Engineer: How does a nanobody hold a patch of loops and strands where greasy side chains, charges and exposed backbone sit side by side? The target is a bacterial ferredoxin.

Target: METELKAAVASLGLEQYRRHIFLCADQTEAKCCAKEAGLAAWEFLKARLKELKLVGPEPLVFRTKANCLRVCVQGPVAVVYPEGVWYHSCHPPVLERIIQEHLIGGRVVTEFAFATNPHFGPA

Starting nanobody: QVQLQESGGGLVQAGGSLRLSCAASGNSISTYEMGWYRQAPGKEREFVAGILVFTTKYADSVKGRFTISRDNAKNTVYLQMNSLKPEDTAVYYCAAYDKLTRVRYWGQGTQVTVSS

Predicted starting complex, target first:
Amino acid sequence: METELKAAVASLGLEQYRRHIFLCADQTEAKCCAKEAGLAAWEFLKARLKELKLVGPEPLVFRTKANCLRVCVQGPVAVVYPEGVWYHSCHPPVLERIIQEHLIGGRVVTEFAFATNPHFGPA
Amino acid sequence: QVQLQESGGGLVQAGGSLRLSCAASGNSISTYEMGWYRQAPGKEREFVAGILVFTTKYADSVKGRFTISRDNAKNTVYLQMNSLKPEDTAVYYCAAYDKLTRVRYWGQGTQVTVSS
């Protein structure tokens, strides 16, 4: 593995975080919400995760800005993996709840969840 | 770590109803794929019903007769079993699958016996 990639893996803790949030923001067309609202939500998420020390080389959480998540209503839209829970109306107050209850506490914010993607396995 | 305790099993006449409960302790089950499985004598354990948040799935053999539900405040999952048949006789197990750690936890099981 190349030295630059090894350095990135280490500095971002790519093999250590537990949950990954994807947030729909910065859309070319403002279909799910106003572009300013999506960018404000994204900036809040970045700043808040950093403030809580949830990102970095020993992270609990990883975050990704997605240009579009294909759900173009009631945005900003987010999805949290590995559980596969989709959230609507992810403005800063809702993102704060997702951070505290789901990303940290392992509890779904049910009132803003609108879809899940379970894989019920055999015995 | 999650510990699961089933209750509500017993003996019931065909056509009757039972409600199974699965109380979880040790951690919140809010993000877990919760499920009920059953094993009849001489058979392999089989999936009965599952729930993740509000999404449910049922084995074909129980659709329309069984309903899975959850109460997050009580950290408990339920299986309402209606129109019971002798072929529903089995030990019923509660399972919790943590998608975060990929660990599956099992309860001890509760016996359901349906007499004709």

Analyst: It has to cover nonpolar surface without stranding polar groups. All structures and binding effects here are computed, not measured. Numbering runs sequentially along each chain, with no antibody scheme. Every mutation is in the binder, and each mutant is compared with the parent, the best design so far.

Engineer: Label the F54L, K57H mutant as a predicted gain, loss or neutral for binding.

Analyst: A large loss. In CDR2, F54 lies against target A113, F114, A115 and T116, and K57 against target F120. The mutant has no reliable pose, so either mutation could be responsible.

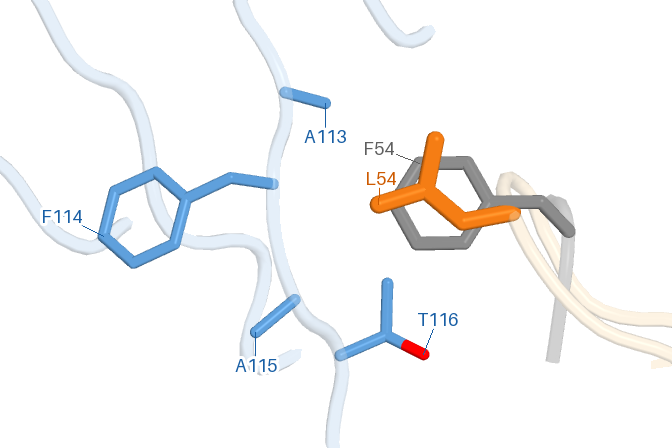
F54L beside target A113 to T116, with the old side chain gray, the new one orange and target residues blue. Dashes in these pictures mark polar contacts in a single prediction; a bond that most other predictions lack is treated as absent in the text.

Engineer: What's the predicted binding outcome of M34H with L52Y?

Analyst: An improvement, and this becomes the parent. Position 34 in CDR1 only grazes target F120 either way. In CDR2, tyrosine keeps leucine's contacts with target T116, P118 and F120 and adds E83 and V85. That wider coverage probably outweighs binder S30 losing its hydrogen bond to the target backbone.

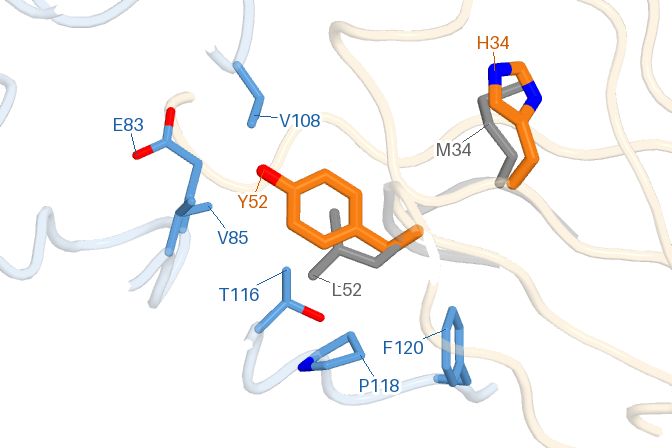
L52Y and M34H with target E83, V85, T116, P118 and F120.

Engineer: Gain, loss or no change predicted from G50V with Y97W?

Analyst: Loss. Both grow into contact: V50 in CDR2 meets target P118 and F120, and W97 in CDR3 meets target H119. But binder Y52 loses target V85 and F120, and binder F54 loses target T116, so the bulk may displace better packing.

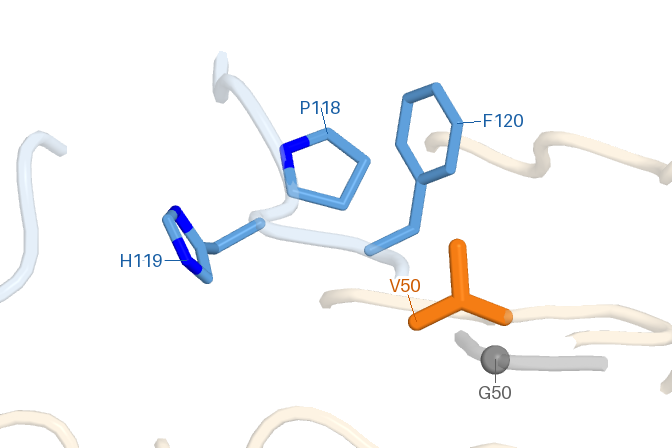
G50V near target P118, H119 and F120.

Engineer: How would you label K99A?

Analyst: A predicted gain, carried forward. This CDR3 lysine hydrogen-bonds to the target backbone at E83 and N117. Alanine gives that up and rests on target P82 and E83, while binder E33 gains a hydrogen bond to target H119. Perhaps confining a long, charged side chain costs more than its bonds repay.

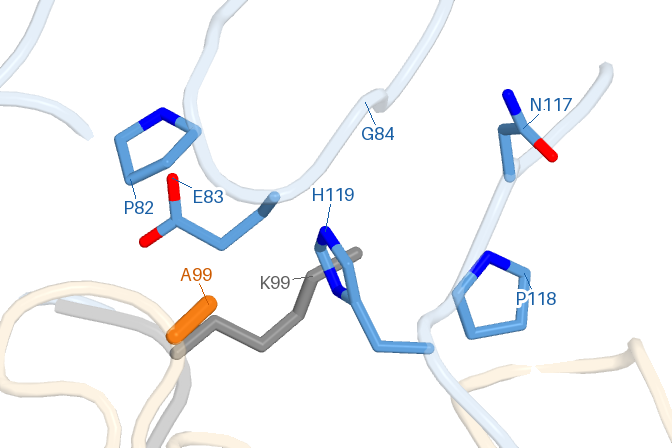
K99A near target P82, E83 and N117.

Engineer: What's the outcome of V53D?

Analyst: A large predicted reduction. V53 in CDR2 sits against target V108 and T116, and with aspartate no dependable pose emerges. A carboxylate probably pays heavily for shedding water against this largely nonpolar patch.

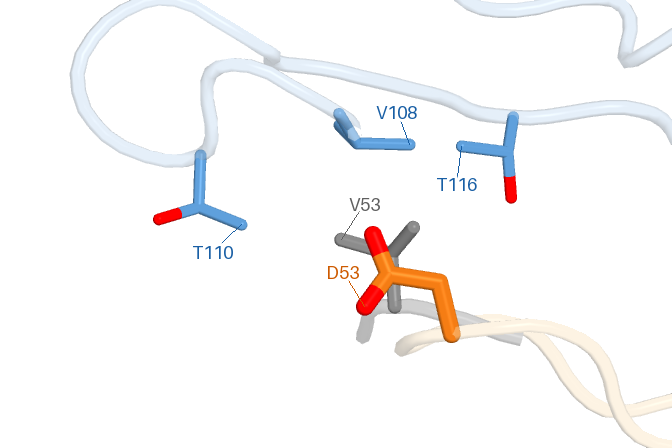
V53D near target V108, T110 and T116.

Engineer: Gain, loss or no change from Y52L?

Analyst: A predicted loss. Leucine touches target T116 and P118 and makes a backbone hydrogen bond to T116, but gives up E83, V85 and F120. New CDR1 hydrogen bonds don't compensate. This lone mutation shows tyrosine's advantage, likely its reach.

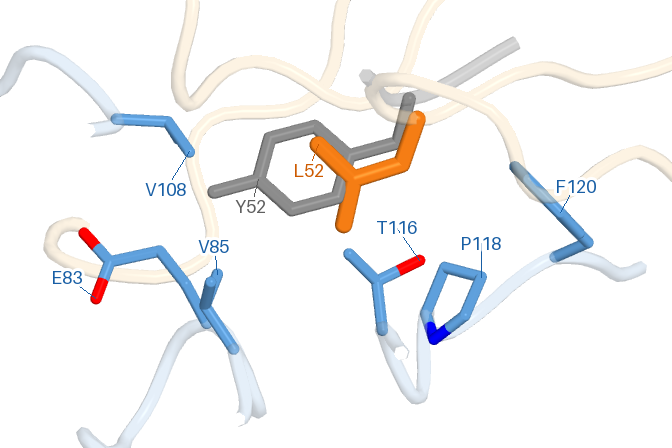
Y52L among target E83, V85, T116, P118 and F120.

Engineer: Label the S30N, V53Y mutant.

Analyst: A predicted gain, and the new parent. Y53 keeps valine's contact with target V108, hydrogen-bonds to its backbone, and trades T116 for T110. N30 in CDR1, like the serine, only brushes target G106. The tyrosine changes more visibly, but the credit can't be divided.

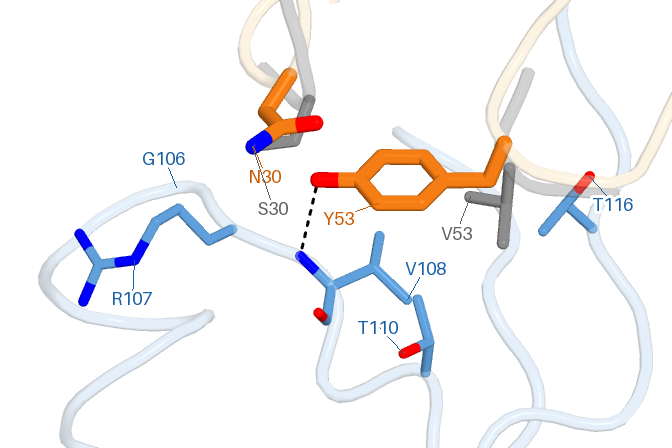
V53Y and S30N near target G106, R107, V108 and T110.

Engineer: What happens to binding with Y53L and T101D?

Analyst: A large predicted reduction, with no trustworthy pose. Leucine lacks the hydroxyl of Y53, which bonds to target V108, and aspartate adds charge where CDR3 skims target R18. The contacts don't show which matters.

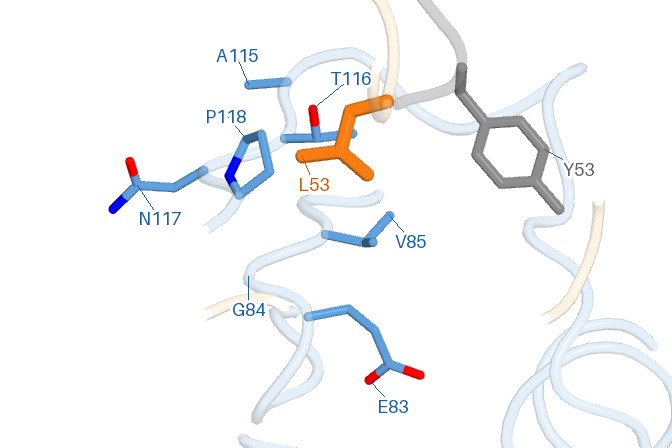
Y53L laid onto the parent's pose, with target E83, V85, T116 and P118.

Engineer: Gain, loss or no change from G50R, Y52W and L100F?

Analyst: A large predicted loss, and the placement is uncertain. In the parent, G50 lies near target F120, Y52 spans target E83 to F120, and L100 in CDR3 rests on target R18, R19 and P82. All three grow, so crowding is plausible.

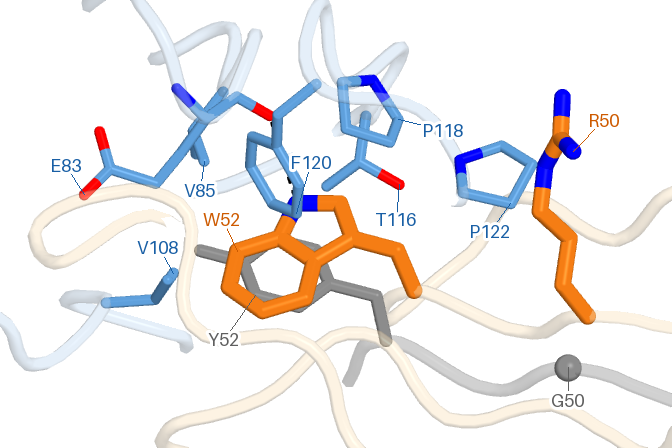
Y52W and G50R near target E83, V85, P118 and F120.

Engineer: Which label fits E33Y with F54Y?

Analyst: A large predicted loss, again without a reliable pose. E33 in CDR1 hydrogen-bonds to target H119 and its backbone, which tyrosine may be unable to copy. Y54 adds a hydroxyl where phenylalanine meets target A113 to T116. Either could hurt.

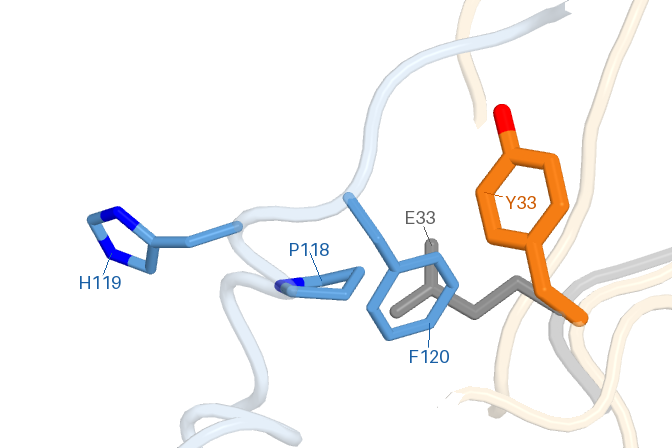
E33Y beside target P118, H119 and F120.

Engineer: What's the outcome of Y53F, F54A and L100I?

Analyst: A large predicted reduction. I100 keeps leucine's partners. F53 loses the hydrogen bond to target V108 but spreads onto A113 and T116. A54 holds no stable contact, making the missing ring the likeliest cause.

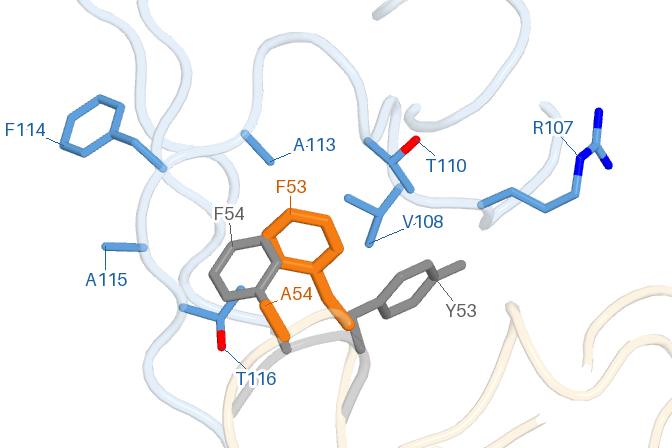
Y53F and F54A near target V108, T110 and A113 to T116.

Engineer: Gain, loss or no change from H34Y, Y53V and V103T?

Analyst: A predicted gain, and all three carry forward. Y34 still only grazes target F120, and position 103 in CDR3 stays clear of the target. V53 covers target V108, T110 and T116. Tyrosine's hydrogen bond goes, but binder N30 now pairs backbone to backbone with target V108, possibly replacing it.

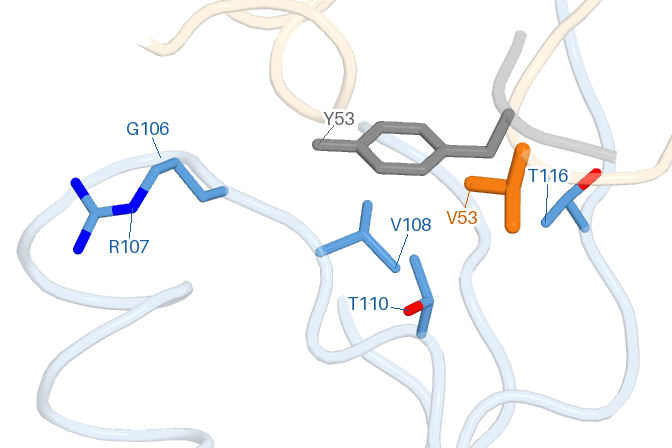
Y53V near target V108, T110 and T116.

Engineer: Label the G50L, I51V, F54L mutant.

Analyst: A large predicted loss. L50 reaches target P118, V51 withdraws from target F120, and L54 keeps only target A113 and F114. Binder N30 loses its backbone pairing and framework F47 leaves target F120. Crowding at 50 and thinner coverage at 54 may both contribute.

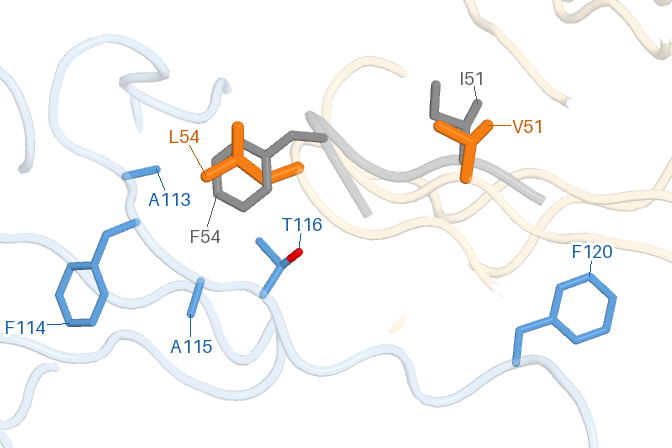
F54L and I51V with target A113 to T116 and F120.

Engineer: What's the binding outcome of Y52L, F54Y and L100N?

Analyst: A large predicted reduction, with no credible pose to inspect. Leucine at 52 is already unfavorable alone. The other mutations put polar groups where the parent packs against target A113 to T116 and P82, possibly adding to the cost.

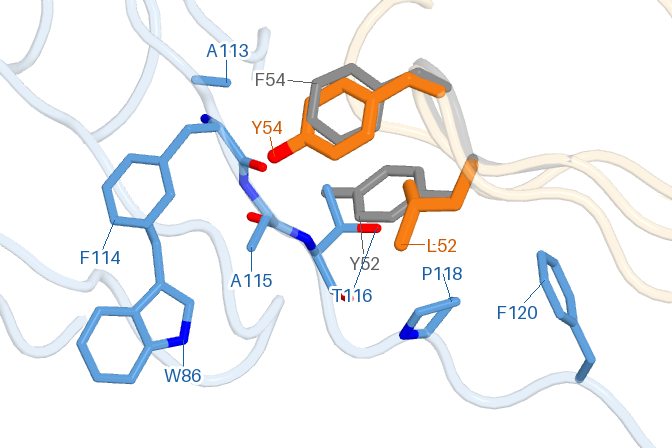
Y52L and F54Y laid onto the parent's pose, with target A113 to T116, P118 and F120.

Engineer: Gain, loss or no change from E33G with R104E?

Analyst: A large predicted loss. Glycine forfeits glutamate's hydrogen bonds to target H119 and its packing on P118. R104 in CDR3 only skims the target's tail, and E104 doesn't engage it. Framework Y37 also loses its bond to target G121. I suspect E33G, though it isn't isolated.

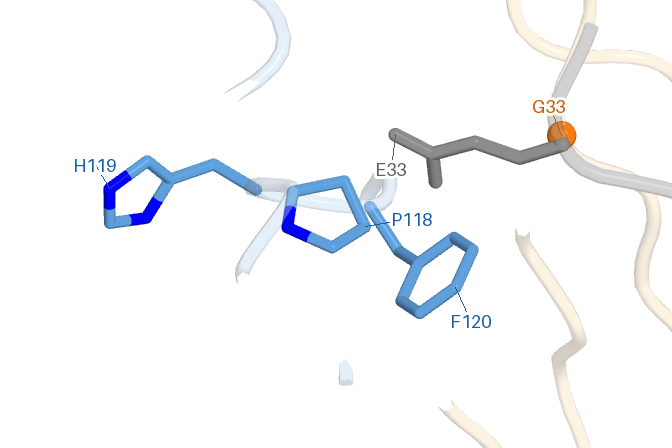
E33G beside target P118, H119 and F120.

Engineer: How would you label Y52L, F54L and L100F?

Analyst: A large predicted loss. L52 packs against only target T116 and P118, L54 against only target F114, and F100 keeps target R18 and R19 but loses P82. All remain hydrophobic, which suggests that shape matters too.

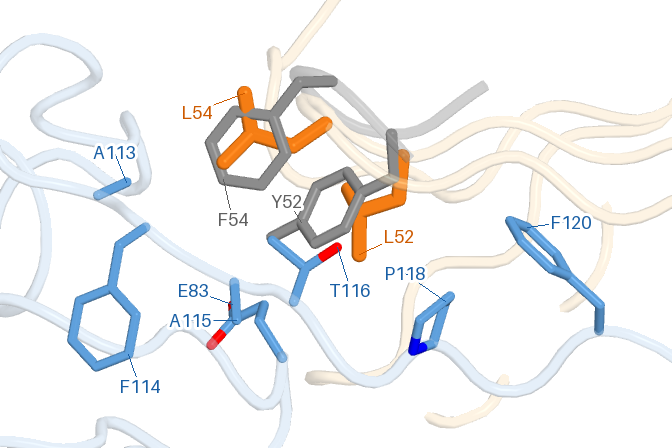
Y52L and F54L near target E83, A113 to T116, P118 and F120.

Engineer: What's the outcome of Y52R with F54D?

Analyst: A large predicted reduction. R52 hydrogen-bonds to the backbone of target E83 and touches P118, but abandons V85, V108, T116 and F120. D54 keeps no lasting contact. Charged groups seem poor substitutes for these rings.

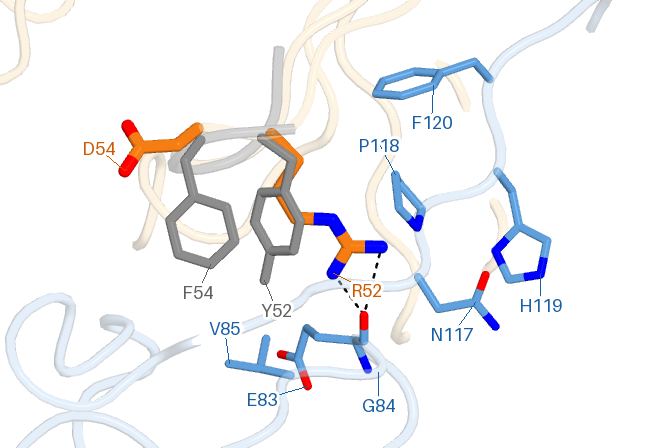
Y52R and F54D with target E83, V85, P118 and F120.

Engineer: Gain, loss or no change from N27W with Y52F?

Analyst: A predicted loss. W27 in CDR1 gives up a faint contact with target R107, while F52 keeps all of tyrosine's partners. The contacts don't explain the drop, which could come from the missing hydroxyl or the tryptophan.

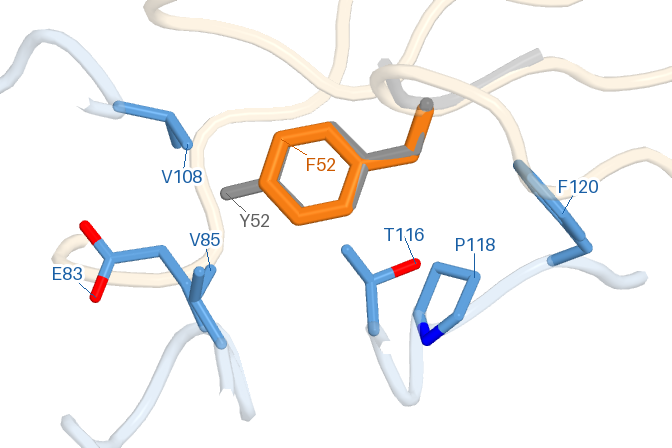
Y52F among target E83, V85, V108, T116, P118 and F120.

Engineer: Which design comes out best overall?

Analyst: The one carrying S30N, M34Y, L52Y, K99A and V103T. It is predicted to bind far better than the start, with a confidently modelled interface.

Its sequence: QVQLQESGGGLVQAGGSLRLSCAASGNSINTYEYGWYRQAPGKEREFVAGIYVFTTKYADSVKGRFTISRDNAKNTVYLQMNSLKPEDTAVYYCAAYDALTRTRYWGQGTQVTVSS

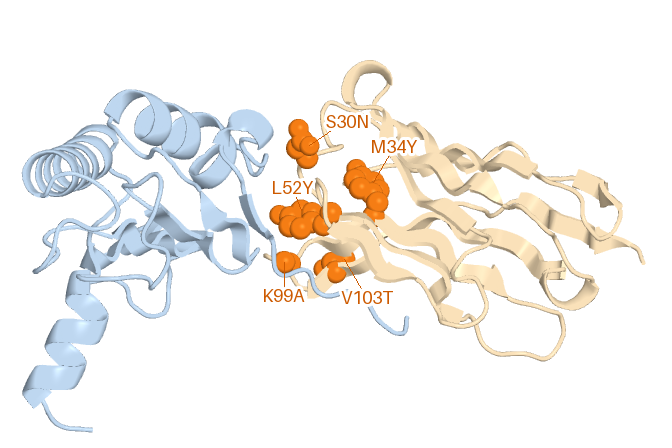
The final complex, with the target pale blue, the binder pale orange and side chains that differ from the start as orange spheres.

Engineer: So what does this target want from a binder?

Analyst: The predictions favor a CDR2 core: tyrosine at 52 spanning target E83, V85, V108, T116, P118 and F120, valine or tyrosine at 53 against target V108, and phenylalanine at 54 along target A113 to T116. Every mutant that replaces F54 fares far worse, though none changes it alone.

Around that core, they favor E33 hydrogen-bonding to target H119, N30 pairing with the backbone of target V108, alanine over lysine at 99, and L100 against target R18, R19 and P82. Framework Y37 and F47 hold the target's tail.

They argue against aspartate at 53 and leucine at 52 and, less directly, against bulk at 50, charge at 52 or 54, and replacing E33.